The starting design is a 113-residue nanobody modelled against a GNAT family acetyltransferase from Blastopirellula. Every structure and binding change described here comes from computation, not from experiment.

Target sequence: MITRVASRRDHPACAKIFYAARKATFHWMPPAKIRFDDFEQATADEPIWVAERQRQIVGFVSWWPPENFIHNLFVAPGQQRSGVGEKLLTACLAQIGRPARLKCNIANEAALAFYEKLGWRRDSQSTSPEGLYWLMMLDAEK

Starting nanobody sequence: DVQLVESGGGLVQPGGSLRLSCAASESISSILVMAWYRQGPGEQRELVAVILSDGSAYYADSVKGRFTISRDNAKNMVYLLMSNLRPEDTAVYYCNRYNGGPWGQGTQVTVSS

Backbone model:
Amino acid sequence: MITRVASRRDHPACAKIFYAARKATFHWMPPAKIRFDDFEQATADEPIWVAERQRQIVGFVSWWPPENFIHNLFVAPGQQRSGVGEKLLTACLAQIGRPARLKCNIANEAALAFYEKLGWRRDSQSTSPEGLYWLMMLDAEK
Amino acid sequence: DVQLVESGGGLVQPGGSLRLSCAASESISSILVMAWYRQGPGEQRELVAVILSDGSAYYADSVKGRFTISRDNAKNMVYLLMSNLRPEDTAVYYCNRYNGGPWGQGTQVTVSS
Repeated sequence: MITRVASRRDHPACAKIFYAARKATFHWMPPAKIRFDDFEQATADEPIWVAERQRQIVGFVSWWPPENFIHNLFVAPGQQRSGVGEKLLTACLAQIGRPARLKCNIANEAALAFYEKLGWRRDSQSTSPEGLYWLMMLDAEK
Repeated sequence: DVQLVESGGGLVQPGGSLRLSCAASESISSILVMAWYRQGPGEQRELVAVILSDGSAYYADSVKGRFTISRDNAKNMVYLLMSNLRPEDTAVYYCNRYNGGPWGQGTQVTVSS
């Protein structure tokens, strides 16, 4: 498995992953609000890294440089529990450094546990149209 | 750590152009994300532009369409071409790896009539 900067040819695969992963795991959202074309709005004007296995995109991460904020981290449903998410996040962080931020819906218990295992802490709660979320922080290394 | 030296600043009239340069002390080809920042009088340092090793670039909204970041890995240089300059672009400009330090002295850009 390799990680690399996405090209435009990777966007259709990332959009499929964005849709499929959210449909499969975002039970707190009404299904009608999860749309295939959400990917372009969610990642507009942000760098995207992809994870590639056997010439197939198996995950992606998007990052917002002005705040060093990871906006999206998604793995294809058939590739979950294979270390893709952790490897992709680690590769991204090696490039963008710390401190870093992300949001995680409070209902997403699996993702919260995943981030906490990797050293992220819950900083504060707020609301969005999609519900309550934790602002998660990865602090600077000592 | 790579040492970085900024140059190319100066006094320019509104609507003018400048090209800033950033010379690195060693190879930058392995540094995936390079950036330009700026700090105006009494303000916090802010991100202006980002360039990845493949040449992909991202810009702060305040400078989109007016500034162009580029890099030349063979020459260990990063550039910022600034066009249609405005008084609010007046700042000390710094080059660095994204989210890195330490900071150099920067190069002063002053836009005044």

Numbering runs sequentially along each chain and follows no antibody scheme.

From CDR1, the binder's L32 rests on target W49 and Q95, and its V33 on W63. From CDR2, L52 and D54 meet target V5, while Y58 meets P47. In the framework, L47 lies against target P65 and P66, and K64 forms a salt bridge with target D45. In CDR3, Y98 packs against target W63, P65, N68 and I96, hydrogen bonding to N68 and to the backbone of P65 and N68. Beside it, N99 bonds to the backbone of target I96 and R98.

Each variant is built on and compared with the template, the best design so far. Edited positions always belong to the binder.

## Positions 33, 56 and 98

Which way does binding move with V to I at position 33, S to A at 56 and Y to F at 98? Upward, the model predicts, and this variant becomes the template.

In CDR1, the longer I33 keeps target W63 and reaches Q95. In CDR2, A56 grazes target V5, where serine had no steady partner. F98 stays on target W63, P65 and N68 but gives up I96 and the tyrosine's hydrogen bonds, and binder N99 loses its bond to R98. Better nonpolar packing may outweigh those losses, though no single edit can take the credit.

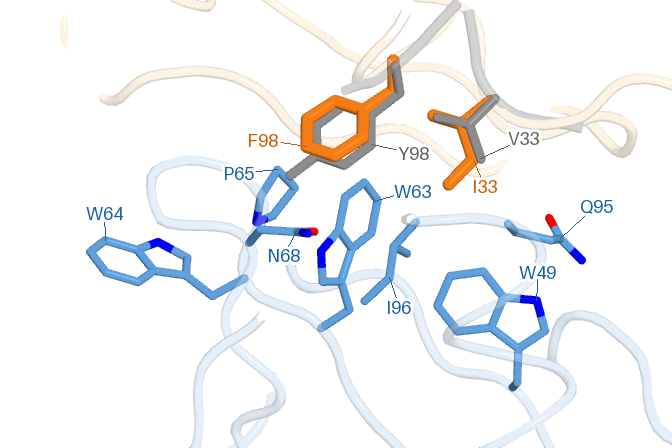
Y to F at 98 and V to I at 33, with old side chains gray, new ones orange and target residues, including W63, P65 and Q95, blue. Each close-up shows one of several predicted models, with close polar atoms joined by dashes; the text goes by what most predictions agree on, which may be fewer bonds.

## Positions 33, 98 and 99

Do I to L at position 33, F to Y at 98 and N to L at 99 help or harm? They harm predicted binding greatly.

The model cannot place this variant reliably, so its contacts are unknown. Leucine at 99 has no amide to repeat asparagine's bond to the target's I96 backbone, but the edits facing W63 could matter as much.

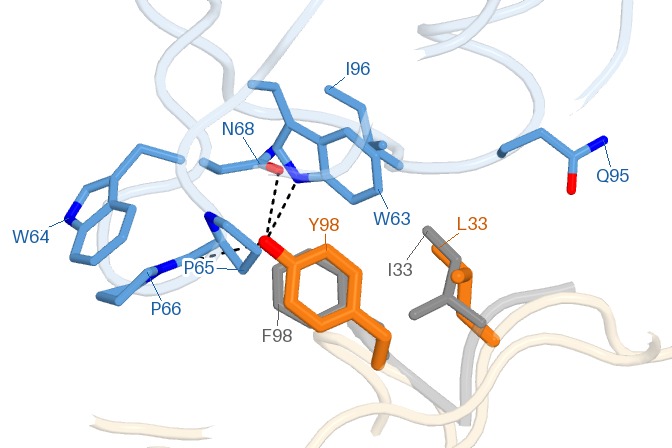
F to Y at 98 and I to L at 33, near target W63, P65 and Q95.

## Positions 54, 58 and 98

After D to W at position 54, Y to F at 58 and F to V at 98, how well does the nanobody bind? Probably far less well.

No dependable pose emerges. The template's Y58 covers target P47, W64, P65 and P66 and hydrogen bonds to W64. Phenylalanine lacks its hydroxyl, while the other edits add bulk beside target V5 and remove the ring against W63. Their effects cannot be separated.

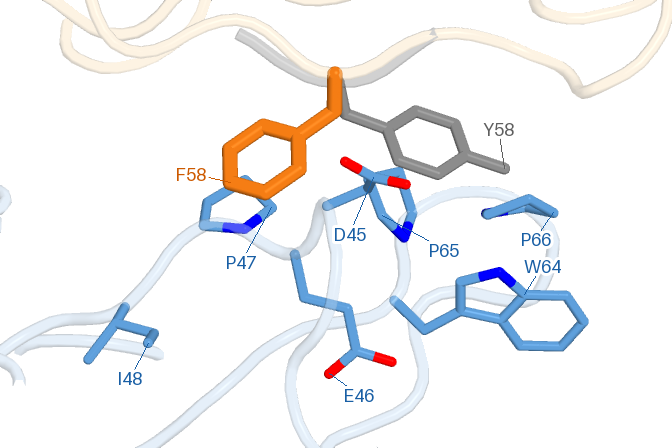
Y to F at 58 near target P47, W64 and P65, with the variant laid onto the template's pose.

## Methionine at 58

Would you expect Y to M at position 58 to loosen the hold on the target? Yes, the predicted hold loosens.

The variant's placement is uncertain. Methionine is hydrophobic but flexible, and probably replaces poorly the flat ring that lies against the target's P47, P65 and P66. Proline rings often pack well on aromatic faces.

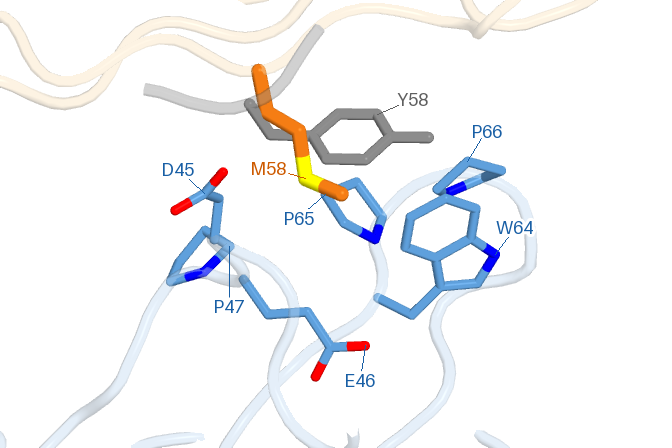
Y to M at 58, beside target P47, W64, P65 and P66.

## Isoleucine at 54

Does D to I at position 54 make a poorer binder than the template? No, it is predicted to be about equivalent, and the template stays.

Both side chains rest on V5, in a target strand. Trading a charge for a hydrocarbon might seem to suit a valine neighbor, but it adds no new partner, which suggests this contact contributes little.

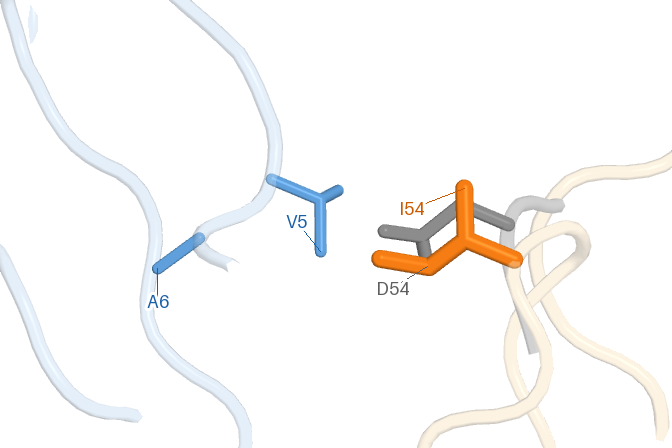
D to I at 54, beside target V5 and A6.

## Positions 32, 33 and 58

Do L to R at position 32, I to V at 33 and Y to Q at 58 make a better or a worse binder? A much worse one, by the prediction.

The model finds no convincing arrangement. The edits put a charge where leucine met target Q95, shorten the side chain on W63 and strip the ring from the prolines. Any of these could contribute.

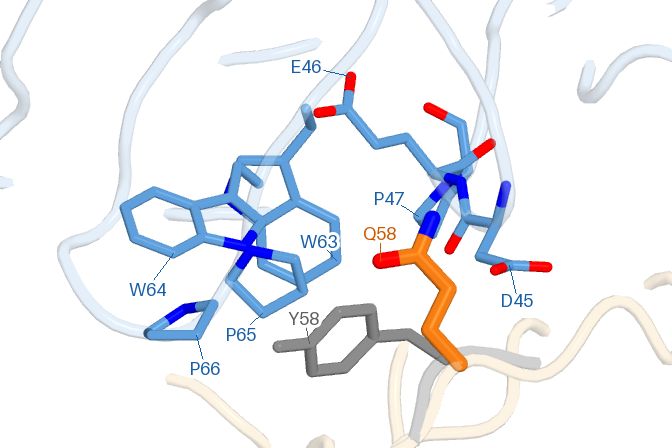
Y to Q at 58 near target P47, W64 and P65, with the variant overlaid on the template's pose.

## Positions 33, 50 and 98

In what direction do I to W at position 33, V to L at 50 and F to L at 98 move binding? Steeply downward, as computed.

All three template residues, including V50 in CDR2, press on target W63. Enlarging two and removing the ring from the third may spoil a shared fit, although there is no trustworthy pose to check.

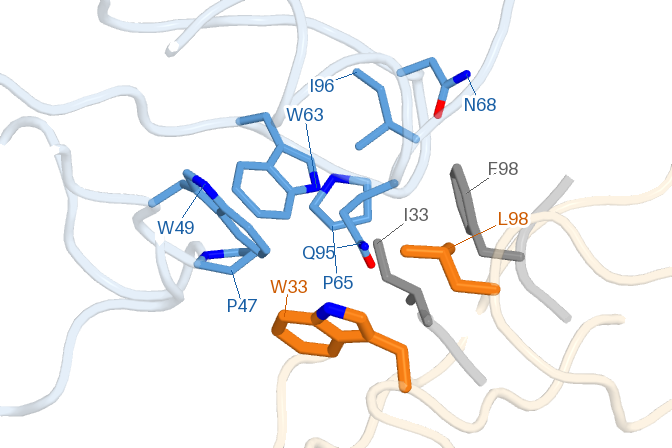
I to W at 33 and F to L at 98, around target W63, P65 and Q95.

## Positions 32, 54 and 99

Are L to I at position 32, D to L at 54 and N to Y at 99 a help or a harm? A harm, the model says.

The pose is unresolved. Since isoleucine is tolerated at 54, suspicion leans toward the new branching beside target Q95 or the loss of the amide that bonds to I96, but neither is tested alone.

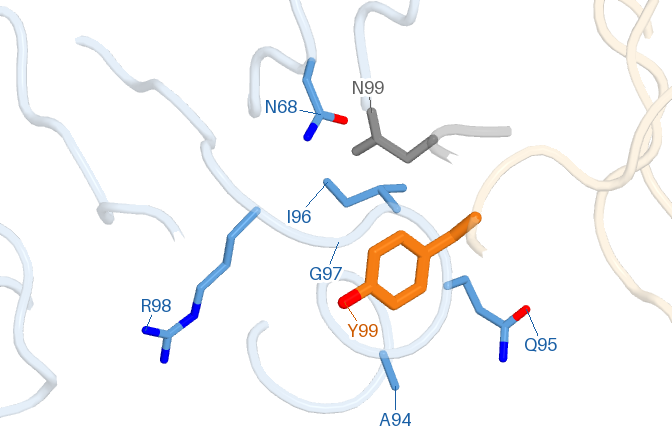
N to Y at 99, near target I96, G97 and R98.

## Leucine at 33

With only I to L at position 33, how well does the nanobody bind? Probably far less well than before.

The model no longer settles on a pose. Leucine matches isoleucine in size but branches one carbon farther from the backbone, so the fit against target W63 and Q95 appears to depend on shape.

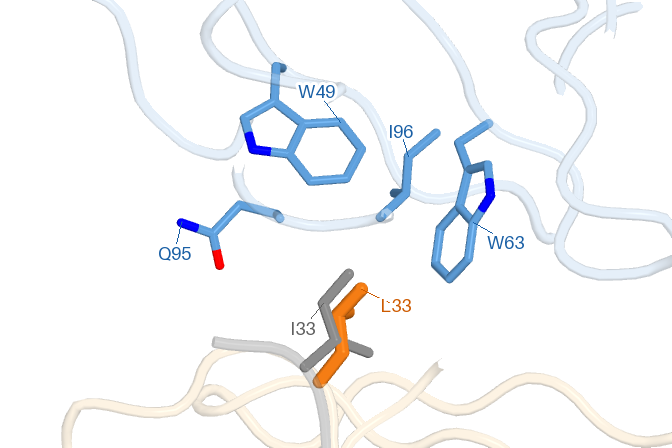
I to L at 33, beside target W49, W63, Q95 and I96.

## Positions 54, 58 and 98 again

Should D to V at position 54, Y to D at 58 and F to Y at 98 loosen the grip? Yes, the modelled grip loosens greatly.

No clear pose is available. Aspartate at 58 removes the ring and brings a negative charge toward target D45 and E46. That is a plausible cause, but the restored hydroxyl at 98 and the valine at 54 cannot be judged separately.

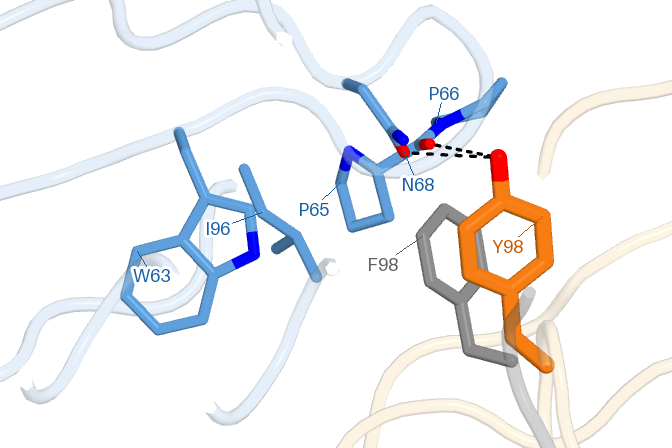
F to Y at 98, near target W63, P65 and N68.

## Glutamate at 58

Is the variant with Y to E at position 58 a poorer binder than the template? Yes, it is predicted to be far poorer.

Its position on the target is in doubt. A carboxylate offers the prolines no broad face and may be repelled by target D45 and E46, which could explain a larger drop than with neutral methionine.

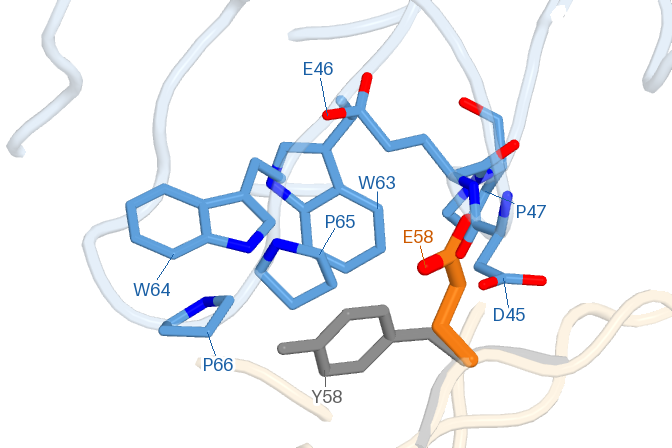
Y to E at 58 near target D45, E46 and P47, with the variant laid onto the template's pose.

## Tryptophan at 58

Does Y to W at position 58 give a better or a worse binder? A far better one, the model predicts, and it becomes the template.

W58 covers the same target residues as tyrosine, P47, W64, P65 and P66, without the hydrogen bond to W64. Binder N99 also regains its bond to the R98 backbone. A broad aromatic face seems to be worth more here than the hydroxyl.

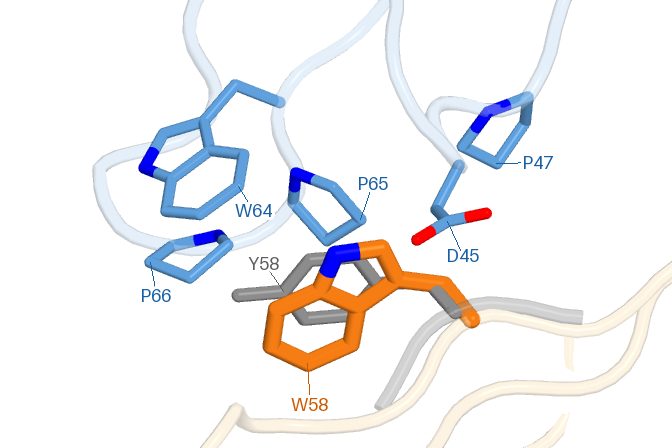
Y to W at 58, against target P47, W64, P65 and P66.

## Positions 58, 98 and 99

Where do W to Y at position 58, F to W at 98 and N to M at 99 take binding? Sharply downward, in the prediction.

Y58 recovers its bond to target W64. W98 keeps W63 and P65, leaves N68, and packs on I96 while bonding to its backbone. M99 only brushes N68, I96, G97 and R98, losing asparagine's backbone bonds, and the salt bridge from binder K64 to target D45 disappears. Undoing the tryptophan at 58 probably accounts for some of the drop.

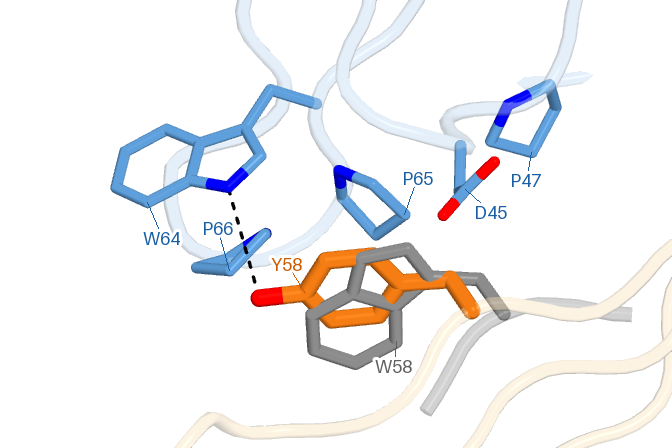
W to Y at 58, beside target D45, P47, W64 and P65.

## Valine at 98

Does F to V at position 98 help or harm on its own? It does great harm to predicted binding.

The model cannot seat the variant with any certainty. Phenylalanine spans target W63, P65 and N68, and valine is presumably too short to fill that space.

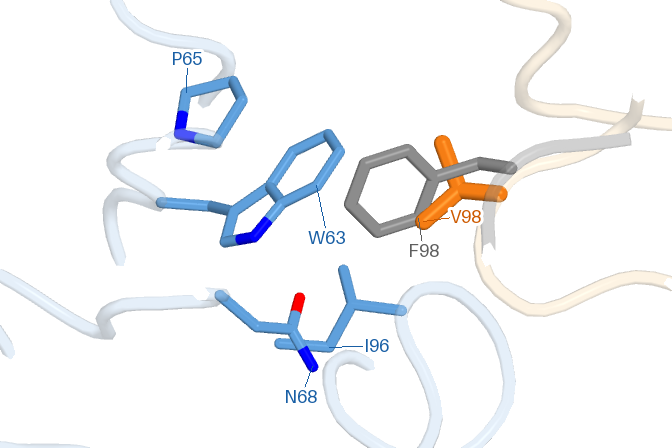
F to V at 98, near target W63, P65, N68 and I96.

## Leucine at 58

After W to L at position 58, how well does the nanobody bind? Probably much less well.

No reliable pose remains. Like methionine, leucine is nonpolar without being flat, which suggests that the target's P47, W64, P65 and P66 need an aromatic surface more than hydrophobicity alone.

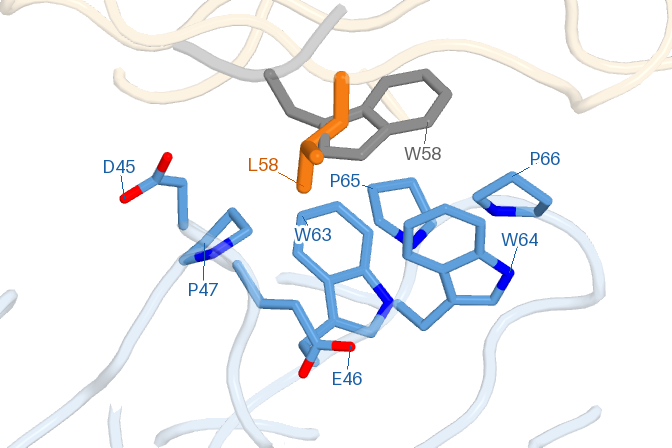
W to L at 58, beside target P47, W64, P65 and P66.

## Leucine at 33 again

With W58 in place, would I to L at position 33 loosen the hold? Yes, the computed hold loosens, though less than it did alongside Y58.

Both isomers touch target W63, Q95 and I96, while binder L52 loses contact with target W49. The partners at 33 do not explain the decline, but the different branching may disturb nearby packing.

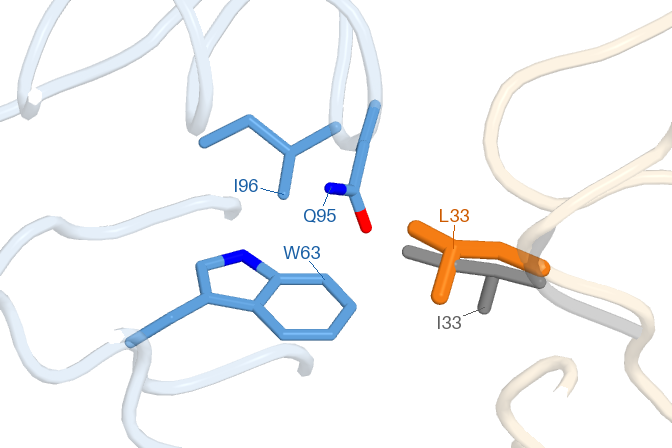
I to L at 33, against target W63, Q95 and I96.

## Alanine at 32

Does L to A at position 32 leave a poorer binder than the template? No, it is predicted to be a better one, and the edit is kept.

Alanine still packs on Q95, in a target helix, so leucine's extra carbons seem unnecessary. A smaller side chain may let CDR1 settle more comfortably, but the contacts do not show why.

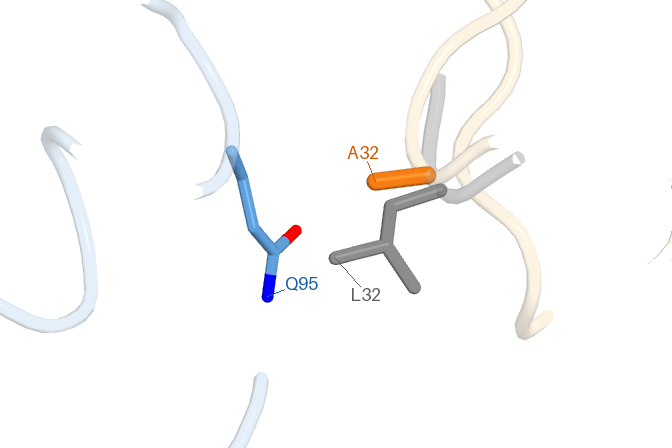
L to A at 32, beside target Q95.

## What this target wants

The best design overall carries A32, I33, A56, W58 and F98. It is predicted to bind far better than the starting nanobody, with a confidently modelled interface.

Final sequence: DVQLVESGGGLVQPGGSLRLSCAASESISSIAIMAWYRQGPGEQRELVAVILSDGAAWYADSVKGRFTISRDNAKNMVYLLMSNLRPEDTAVYYCNRFNGGPWGQGTQVTVSS

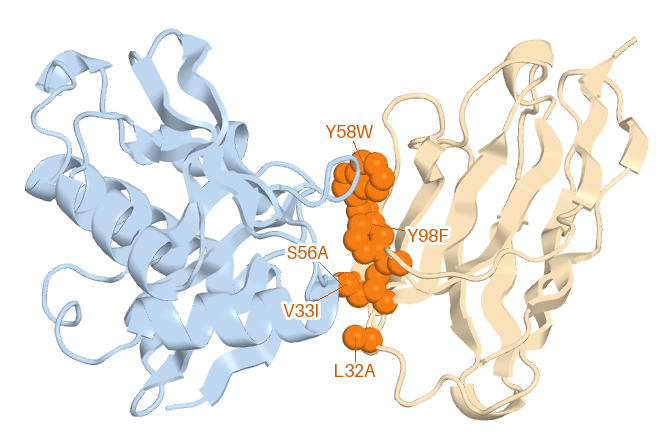
The final complex, with the target pale blue, the binder pale orange and side chains that differ from the start as orange spheres.

The predictions favor a broad aromatic side chain at binder position 58, with tryptophan the best tried, lying over target P47, W64, P65 and P66. Around target W63 they favor closely fitted hydrophobic residues: isoleucine at 33, which also reaches Q95 and I96, and phenylalanine at 98, which also covers P65 and N68. Alanine is preferred to leucine at 32, while 54 accepts either aspartate or isoleucine.

The best design also retains N99 bonded to the backbone of target I96 and R98, and K64 paired with target D45. Its L47, V50 and L52 complete the nonpolar packing. None of these is edited alone, so their individual worth is uncertain, as is that of A56.

The predictions argue against aliphatic or acidic side chains at 58, a small one such as valine at 98, and even the seemingly mild exchange of isoleucine for leucine at 33.